# Mutating a minibinder against a betaproteobacterial transcriptional regulator

The surface that this binder covers combines a hydrophobic patch between two helices with the exposed edge of a β-strand. It belongs to a transcriptional regulator from Betaproteobacteria, and the sequence shown may be just one domain. All structures and effects on binding here are a model's presumably reasonable estimates, not measurements.

Target: MSTIEKQGELGLVRQVDKVYVPIEMIHAKKTGSAAFTLACDTSNLEDKEIYLALGIDAGYFSNIKKGKATLQVDLIADFCKIVGNTIYPEWIAYQVGYTMVMLKTEAERRAEVAEEKLRATELENRLMRELLGAKL

Starting binder, 75 residues: SKKEAIKELIKIARGFAKLGYTPALIFKYKTPDGERYLALVFYPDGSVEVESSDDLEDSKFADIYKLAIEIILND

The predicted pose of the binder on its target:
Amino acid sequence: MSTIEKQGELGLVRQVDKVYVPIEMIHAKKTGSAAFTLACDTSNLEDKEIYLALGIDAGYFSNIKKGKATLQVDLIADFCKIVGNTIYPEWIAYQVGYTMVMLKTEAERRAEVAEEKLRATELENRLMRELLGAKL
Amino acid sequence: SKKEAIKELIKIARGFAKLGYTPALIFKYKTPDGERYLALVFYPDGSVEVESSDDLEDSKFADIYKLAIEIILND
């Protein structure tokens, strides 16, 4: 198993928590580069973590923040998954009168599975204590 | 342009659907009688559901809906 594969799994294992950003803050951004930067900053990830996970070079990433380049449209969904928010496409939609919302996110699915697993583990622990007669 | 921005939004939504999400693109506007909307819901199987507060033939959404369908069919 390569170090790169381990690092990719580490990012997934971290499960970036969704950080609340008021919609008004998103809409107030005047440029795509400002909205992109807000999305990056909200993730609490370092720039290197983002562009390495996305598979783009540092120069291209820097140029996007400076307004000298635009993130390729085919990379935007992957970018949102990496940074854990949809700030950037929400800003784009606002420019033309649309709203983009996610009806079920990967994070929400993972949270549901984790809660089910926790409940199952708690039941197992209770049953084990009853079988062993232990009191804690 | 607005047409190009809509094309980009549809591509983004299809990208999310390919990742297993279910994005919705929602266009809204207000009238004295209330809020009106058009929603496009993108599913992981590639299908797109359309929901509208109005009859599409009689609304501001007719042109937007036709544009969205053209973009979806040409991808």
């Amino acid at each position: 198993m390569s170090t790169i594969e381990k690092q990719g799994e580490l990012g997934l294992v971290r499960q970036v928590d969704k950080v609340y950003v008021p919609i008004e803050m998103i809409h107030a951004k005047k440029t795509g580069s400002a909205a992109f930067t807000l999305a990056c900053d909200t993730s609490n990830l370092e720039d290197k973590e983002i562009y390495l996970a996305l598979g783009i070079d540092a120069g291209y990433f820097s140029n996007i923040k400076k307004g000298k380049a635009t993130l390729q449209v085919d990379l935007i969904a992957d970018f949102c998954k990496i940074v854990g928010n949809t700030i950037y496409p929400e800003w784009i939609a606002y420019q033309v009168g649309y709203t983009m919302v996610m009806l079920k996110t990967e994070a929400e699915r993972r949270a549901e599975v984790a809660e089910e697993k926790l409940r199952a583990t708690e039941l197992e622990n209770r049953l084990m204590r009853e079988l062993l007669g232990a009191k804690l | 342009s607005k047409k190009e921005a809509i094309k980009e939004l549809i591509k983004i939504a299809r990208g999310f659907a390919k990742l297993g999400y279910t994005p919705a693109l929602i266009f809204k506007y207000k009238t004295p009688d209330g809020e009106r909307y058009l929603a496009l819901v993108f599913y992981p199987d590639g299908s797109v559901e359309v929901e509208s507060s109005d009859d599409l033939e009689d609304s501001k959404f007719a042109d937007i809906y036709k544009l969205a369908i053209e973009i979806i069919l040409n991808d």

The binder lays its first helix across the patch, while its first strand pairs with the target's Thr99, Val101 and Leu103 through backbone hydrogen bonds. Below, residues numbered 73 or higher are the target's, and all others are the binder's. Each round starts from, and is compared with, the best design so far.

## Round 1: p.Lys2Met + p.Ile12Phe + p.Val41Tyr

The binder's Lys2 grazes the target's Val96, Ile12 sits against Val73, Ile76 and Met100, and Val41 meets Leu103. Predicted affinity is far lower with the three mutations, and they are discarded. The model cannot place the variant reliably. Aromatic rings may crowd the interface, but no single mutation can be blamed.

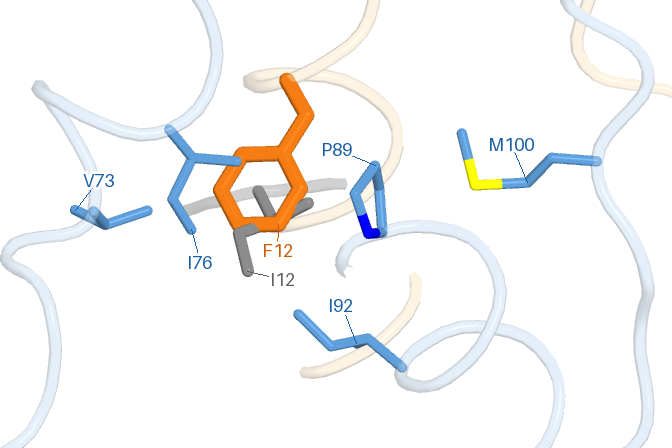
The p.Ile12Phe mutation, old side chain in gray and new in orange, with target Val73, Ile76 and Met100 in blue. Throughout, dashed lines are the polar contacts of just the one model drawn; the text follows the consensus of the predictions, so the two can differ.

## Round 2: p.Leu9Tyr + p.Ile12Phe

Leu9, a helical turn from Ile12, rests on the target's Ile92, Ala93 and Tyr98. Computed binding drops sharply when both become aromatic, so the starting design stays. No convincing pose emerges, perhaps because rigid rings fit poorly where smaller aliphatic groups sat.

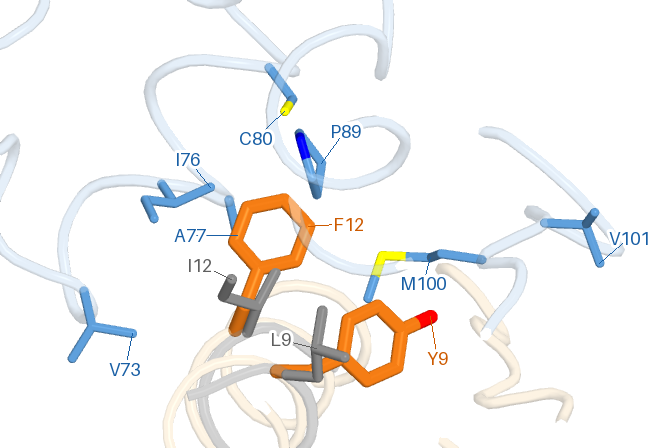
The p.Leu9Tyr + p.Ile12Phe variant, overlaid on the earlier pose, near target Val73, Ile76 and Met100.

## Round 3: p.Ile12Leu

Here the residue touching Val73, Ile76 and Met100 is replaced by its isomer. This is predicted to diminish binding, and Ile12 remains. The variant's placement is uncertain. Since only the branching changes, the site probably reads shape as well as hydrophobicity.

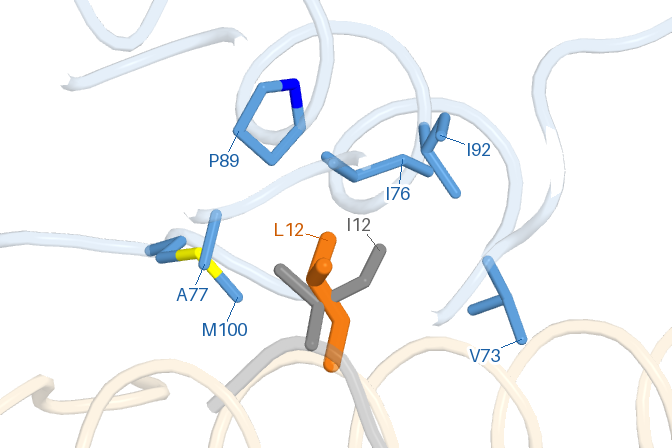
The p.Ile12Leu variant, overlaid on the earlier pose, near target Val73, Ile76 and Met100.

## Round 4: p.Gly15Asn

Gly15, in the first helix, only just reaches the target's Ala77. Predicted affinity is higher with asparagine, which is carried forward. Asn15 brushes Val73, Asp74 and Ala77, while Tyr21 loses contact with Thr105. The amide may suit this partly polar rim, and replacing glycine may steady the helix.

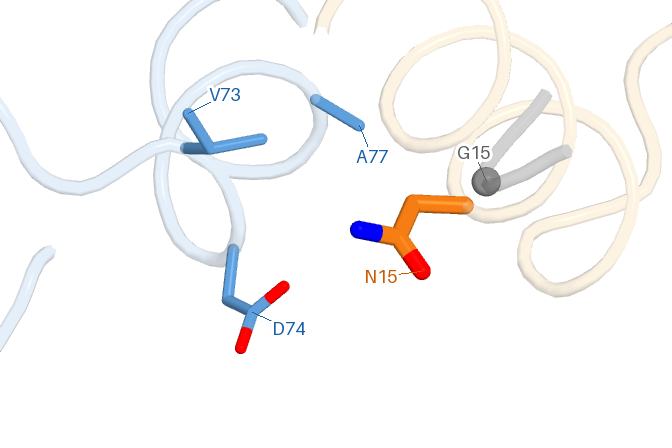
The p.Gly15Asn mutation beside target Val73, Asp74 and Ala77.

## Round 5: p.Leu9Lys

Leu9 now lies against the target's Ala93 and Tyr98. With lysine there, the design is much less likely to bind, by the model, and leucine stays. No dependable pose results. The likely cost is burying a charge among hydrophobic groups.

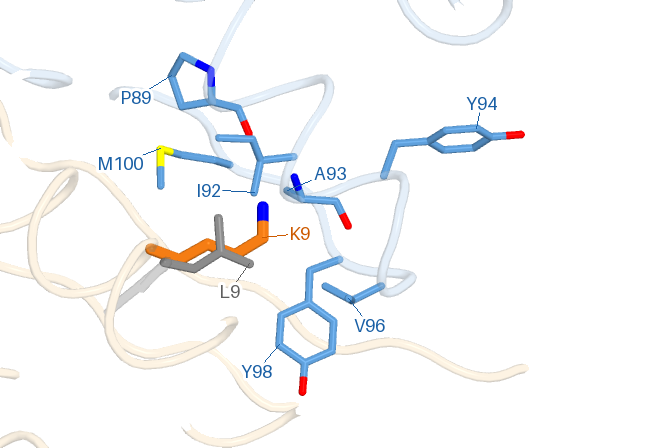
The p.Leu9Lys variant, overlaid on the earlier pose, near target Ile92, Ala93 and Tyr98.

## Round 6: p.Glu8Arg + p.Phe16Asn + p.Tyr21Trp

Glu8 leans on the target's Val73, and Tyr21 skims Lys81 and Met102. Phe16 fills a site formed by Ala77, Cys80, Thr86, Pro89, Met100 and Met102. The predicted effect is strongly negative, and none of the mutations is kept. The complex is too uncertain to read. Losing the Phe16 ring is a plausible cause, though it is not tested alone.

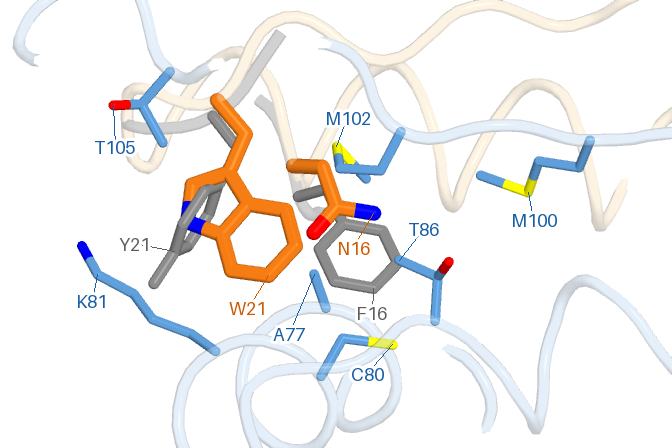
The p.Phe16Asn and p.Tyr21Trp mutations near target Ala77, Cys80, Lys81 and Met102.

## Round 7: p.Ile6Leu + p.Tyr37Trp

Ile6 touches the target's Tyr98, whereas Tyr37, on the second strand, has no lasting target contact. Computed binding goes up, and both mutations are retained. Leu6 still touches Tyr98 and Trp37 stays off the interface, so contacts do not explain the gain. Leucine's greater helix preference could contribute.

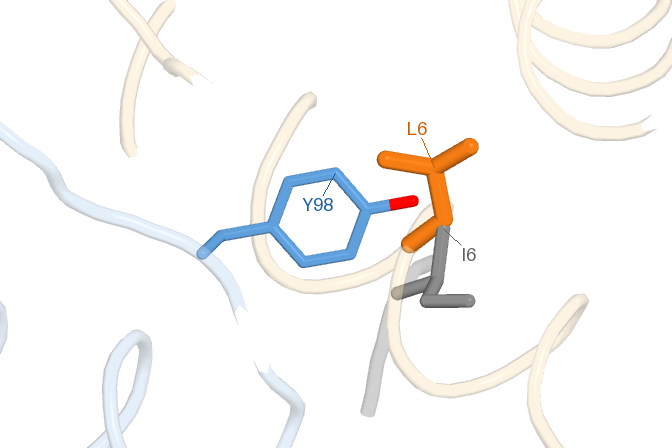
The p.Ile6Leu mutation beside target Tyr98.

## Round 8: p.Lys28Ile + p.Lys60Pro + p.Ile64Glu

Lys28 grazes the target's Thr99, Lys60 lies in a loop without steady target contact, and Ile64, in the second helix, rests on Tyr98. Together the mutations are predicted to boost binding, and all join the best design so far.

Glu64 both packs against Tyr98 and hydrogen-bonds to it, Ile28 brushes Gly97, and Pro60 stays clear. Elsewhere, Asn15 gains a hydrogen bond to Asp74, Lys2 settles on Val96, Ile12 trades Met100 for Ile92, and Tyr21 leaves Met102. The new hydrogen bonds may help, but credit belongs to the set.

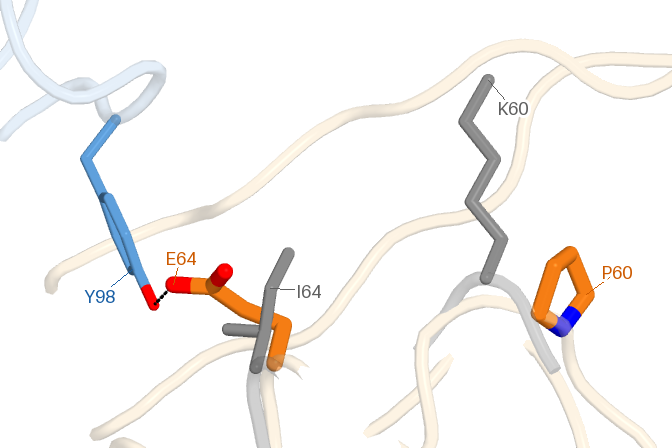
The p.Ile64Glu and p.Lys60Pro mutations with target Tyr98, the old binder overlaid on the new pose.

## Round 9: p.Lys2Arg

Lys2 lies against the target's Val96 and hydrogen-bonds to its backbone. Predicted affinity is essentially unchanged, so lysine stays. Arginine keeps the hydrogen bond but not the packing, suggesting that either donor serves here.

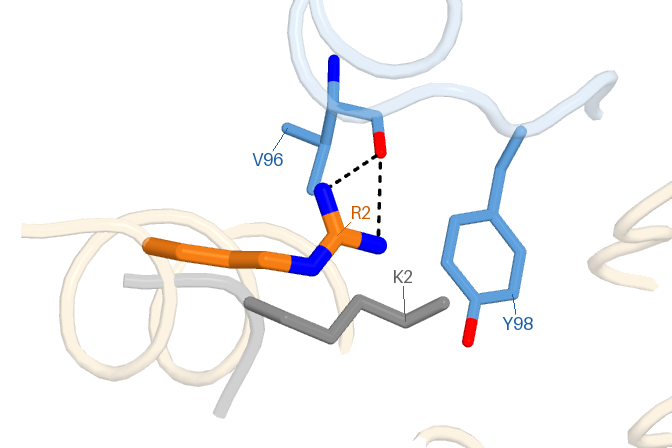
The p.Lys2Arg mutation near target Val96 and Tyr98.

## Round 10: p.Lys11Arg

Lys11 covers the target's Val73 and forms a salt bridge with Asp74. The predicted effect is neutral, and the mutation is not adopted. Although the pose shifts, Arg11 makes both interactions, presumably because it also offers a long stem with a positive tip.

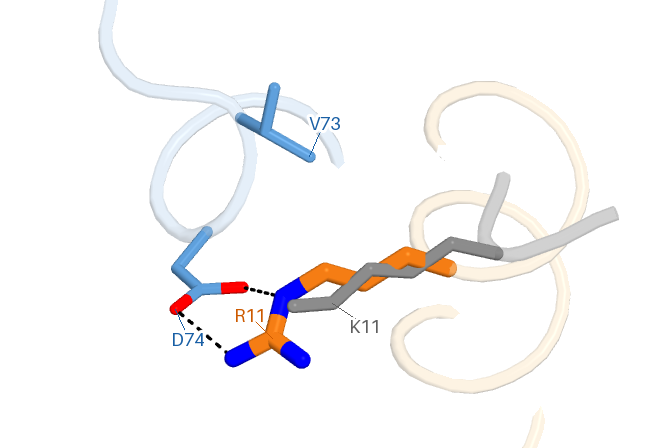
The p.Lys11Arg mutation beside target Val73 and Asp74.

## Round 11: p.Leu19Arg

Leu19 touches the target's Ala77. Computed binding holds about level, and leucine is retained. Arg19 keeps that contact and adds a salt bridge to Asp78. An ion pair at the rim may barely repay the cost of shedding water.

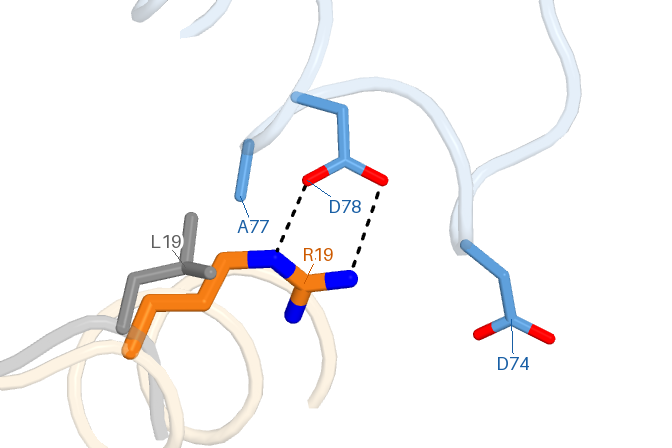
The p.Leu19Arg mutation near target Asp74, Ala77 and Asp78.

## Round 12: p.Ala68Asp

Ala68, in the second helix, lightly touches the target's Tyr98. Predicted affinity falls steeply, and alanine stays. Asp68 makes no steady target contact, Glu64 loses both its hydrogen bond and its packing with Tyr98, and Lys2 no longer packs against Val96. A carboxylate one turn from Glu64 may repel it or disturb the helix.

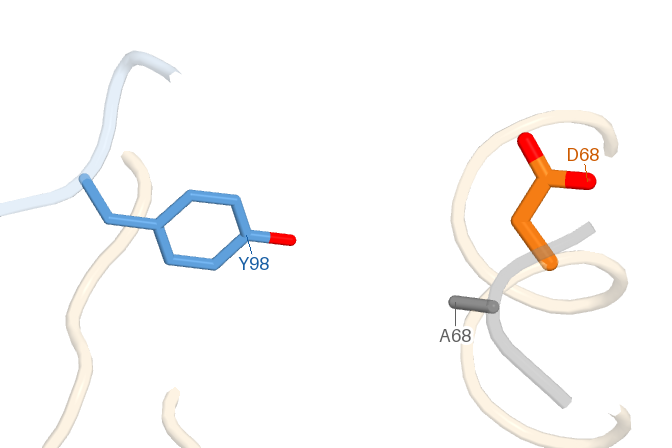
The p.Ala68Asp mutation near target Tyr98.

## Round 13: p.Ile26Lys

Ile26 pairs with the target's Thr99 backbone to backbone. The variant is about as likely to bind, by the model, and is set aside. Lys26 preserves the hydrogen bond, which probably explains the tolerance, since that bond uses no side-chain atoms.

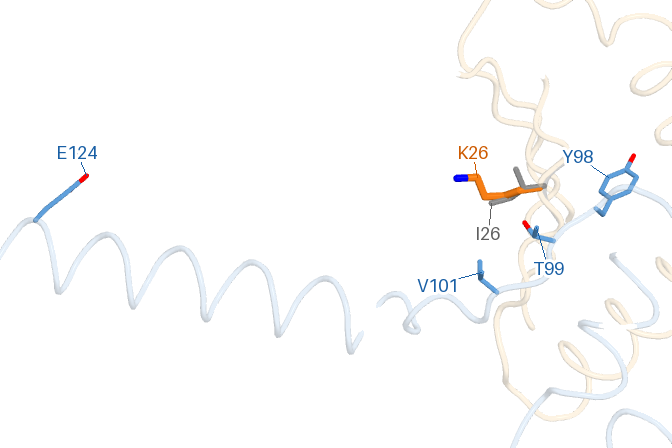
The p.Ile26Lys mutation near target Thr99 and Val101.

## Round 14: p.Leu6Phe + p.Leu25Tyr

Leu6 meets the target's Val96 and Tyr98, and Leu25 meets Tyr98 and Met100. Computed binding goes down, so both leucines remain. Phe6 keeps only Tyr98, while Tyr25 adds Ala93. Leu9 exchanges Tyr98 for Ile92 and Tyr21 regains Met102, but Ala5 loses Val96 and Ile12 loses Ile92. The larger rings may be nudging the first helix out of its seat.

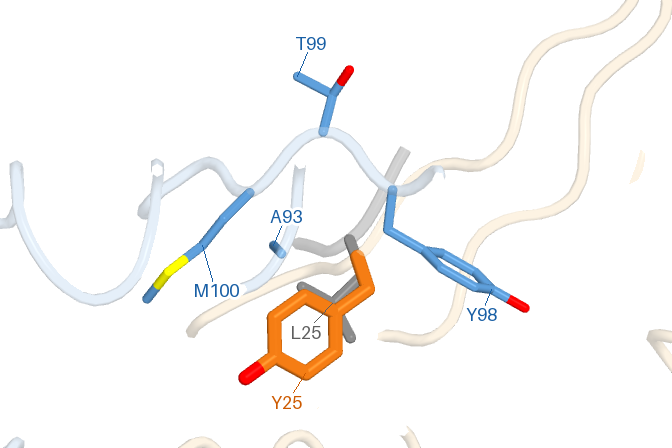
The p.Leu25Tyr mutation near target Ala93, Tyr98 and Met100.

## Round 15: p.Ile12Lys + p.Glu51Arg

Ile12 now nestles against the target's Ile76 and Ile92, while Glu51, on the third strand, has no stable target contact. The pair is predicted to diminish binding greatly and is dropped. The model finds no trustworthy pose. Lysine between isoleucines is the likelier problem, although the charge reversal could contribute.

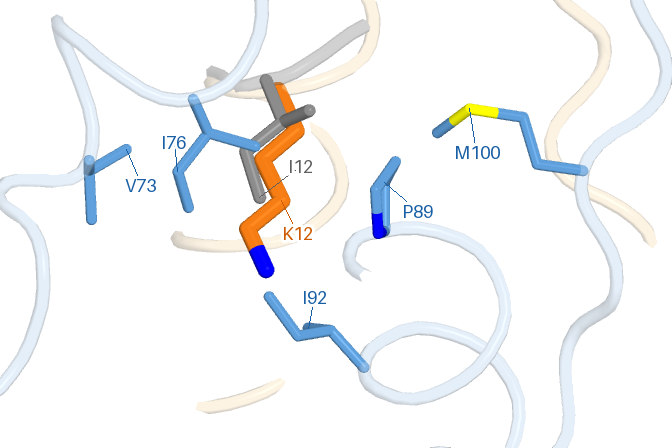
The p.Ile12Lys mutation, overlaid on the earlier pose, near target Ile76 and Ile92.

## Round 16: p.Phe16Tyr + p.Phe27Trp

Phe16 contacts the target's Ala77, Cys80, Thr86, Pro89 and Met102, and Phe27 covers Gly97 and Tyr98. Predicted affinity is much lower, and both phenylalanines stay.

Tyr16 loses Pro89, while Trp27 keeps Tyr98 and hydrogen-bonds to the Gly97 backbone. The pose shifts, breaking the Asn15 bond to Asp74 and the packing of Lys2 on Val96 and Ile12 on Ile92. New contacts of Leu9, Ile12 and Tyr21 apparently cannot compensate. Either enlarged ring could be responsible.

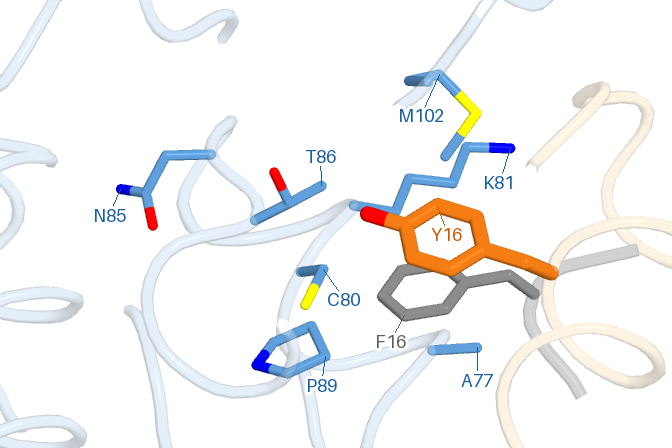
The p.Phe16Tyr mutation near target Ala77, Cys80, Thr86, Pro89 and Met102.

## Round 17: p.Leu38Phe

Leu38, on the second strand, makes no steady contact with the target. The predicted effect is positive, and the mutation is carried forward. The pose shifts, and Phe38 packs against Tyr98. Its longer reach probably adds aromatic contact where there is room for it.

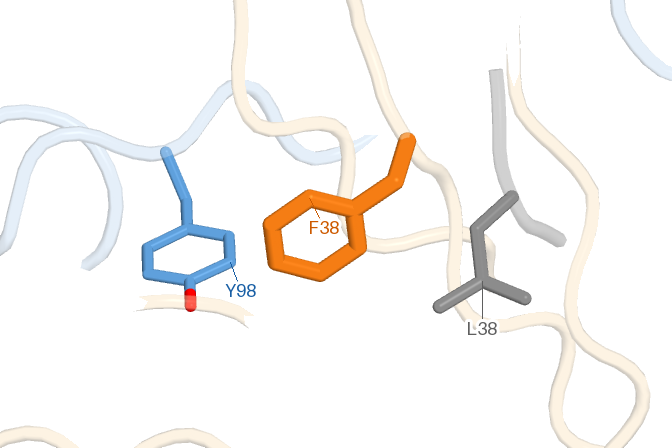
The p.Leu38Phe mutation beside target Tyr98.

## Round 18: p.Leu9Phe + p.Phe16Val + p.Phe27Trp

Leu9 touches the target's Ala93, Val96 and Tyr98, Phe16 occupies its site by Cys80, and Phe27 lies over Gly97 and Tyr98. Computed binding plunges, and all three mutations are rejected. With no reliable pose, one can only suspect crowding at positions 9 and 27 and a cavity at 16.

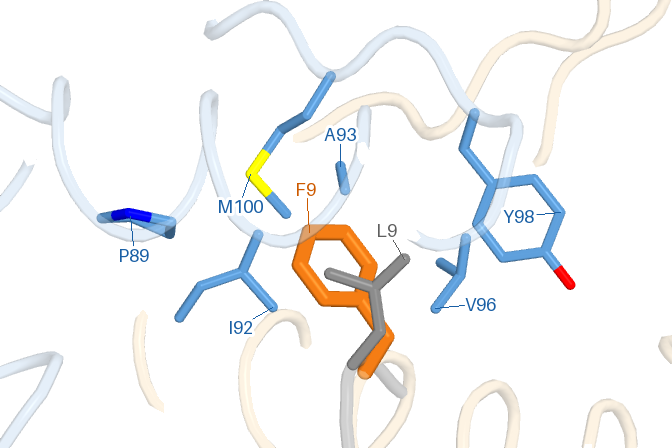
The p.Leu9Phe mutation among target Ala93, Val96 and Tyr98.

## The resulting design

The best design overall comes from round 17 and carries p.Ile6Leu + p.Gly15Asn + p.Lys28Ile + p.Tyr37Trp + p.Leu38Phe + p.Lys60Pro + p.Ile64Glu. Its predicted affinity is far higher than the starting binder's, and its interface is modelled with confidence.

Final binder: SKKEALKELIKIARNFAKLGYTPALIFIYKTPDGERWFALVFYPDGSVEVESSDDLEDSPFADEYKLAIEIILND

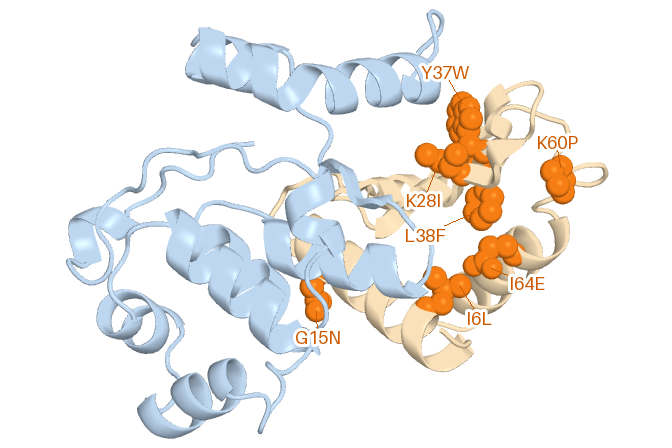
The whole final complex, with the target in pale blue, the binder in pale orange and side chains that differ from the start as orange spheres.

## What this target wants from a binder

The predictions favor closely fitted hydrophobic side chains along the binder's first helix: Leu9 against the target's Ala93, Val96 and Tyr98, Ile12 against Ile76 and Ile92, and Phe16 in the site by Cys80 and Met102. Every variant altering these positions fares worse in the model, although Phe16 is never changed alone. Binder positions 22, 24 and 26 pair with the target's strand through their backbones, and position 26 accepts isoleucine or lysine.

The target's Tyr98 is best surrounded, with Leu6, Leu25, Phe27 and Phe38 supplying packing and Glu64 a hydrogen bond. Near Asp74, the model favors asparagine at position 15 and accepts lysine or arginine at 11, while an extra salt bridge from 19 brings no predicted gain. The predictions argue against charge at positions 9 and 68 and probably 12, and, from combined mutations only, against bulkier rings at 6, 9, 12, 16, 25 and 27.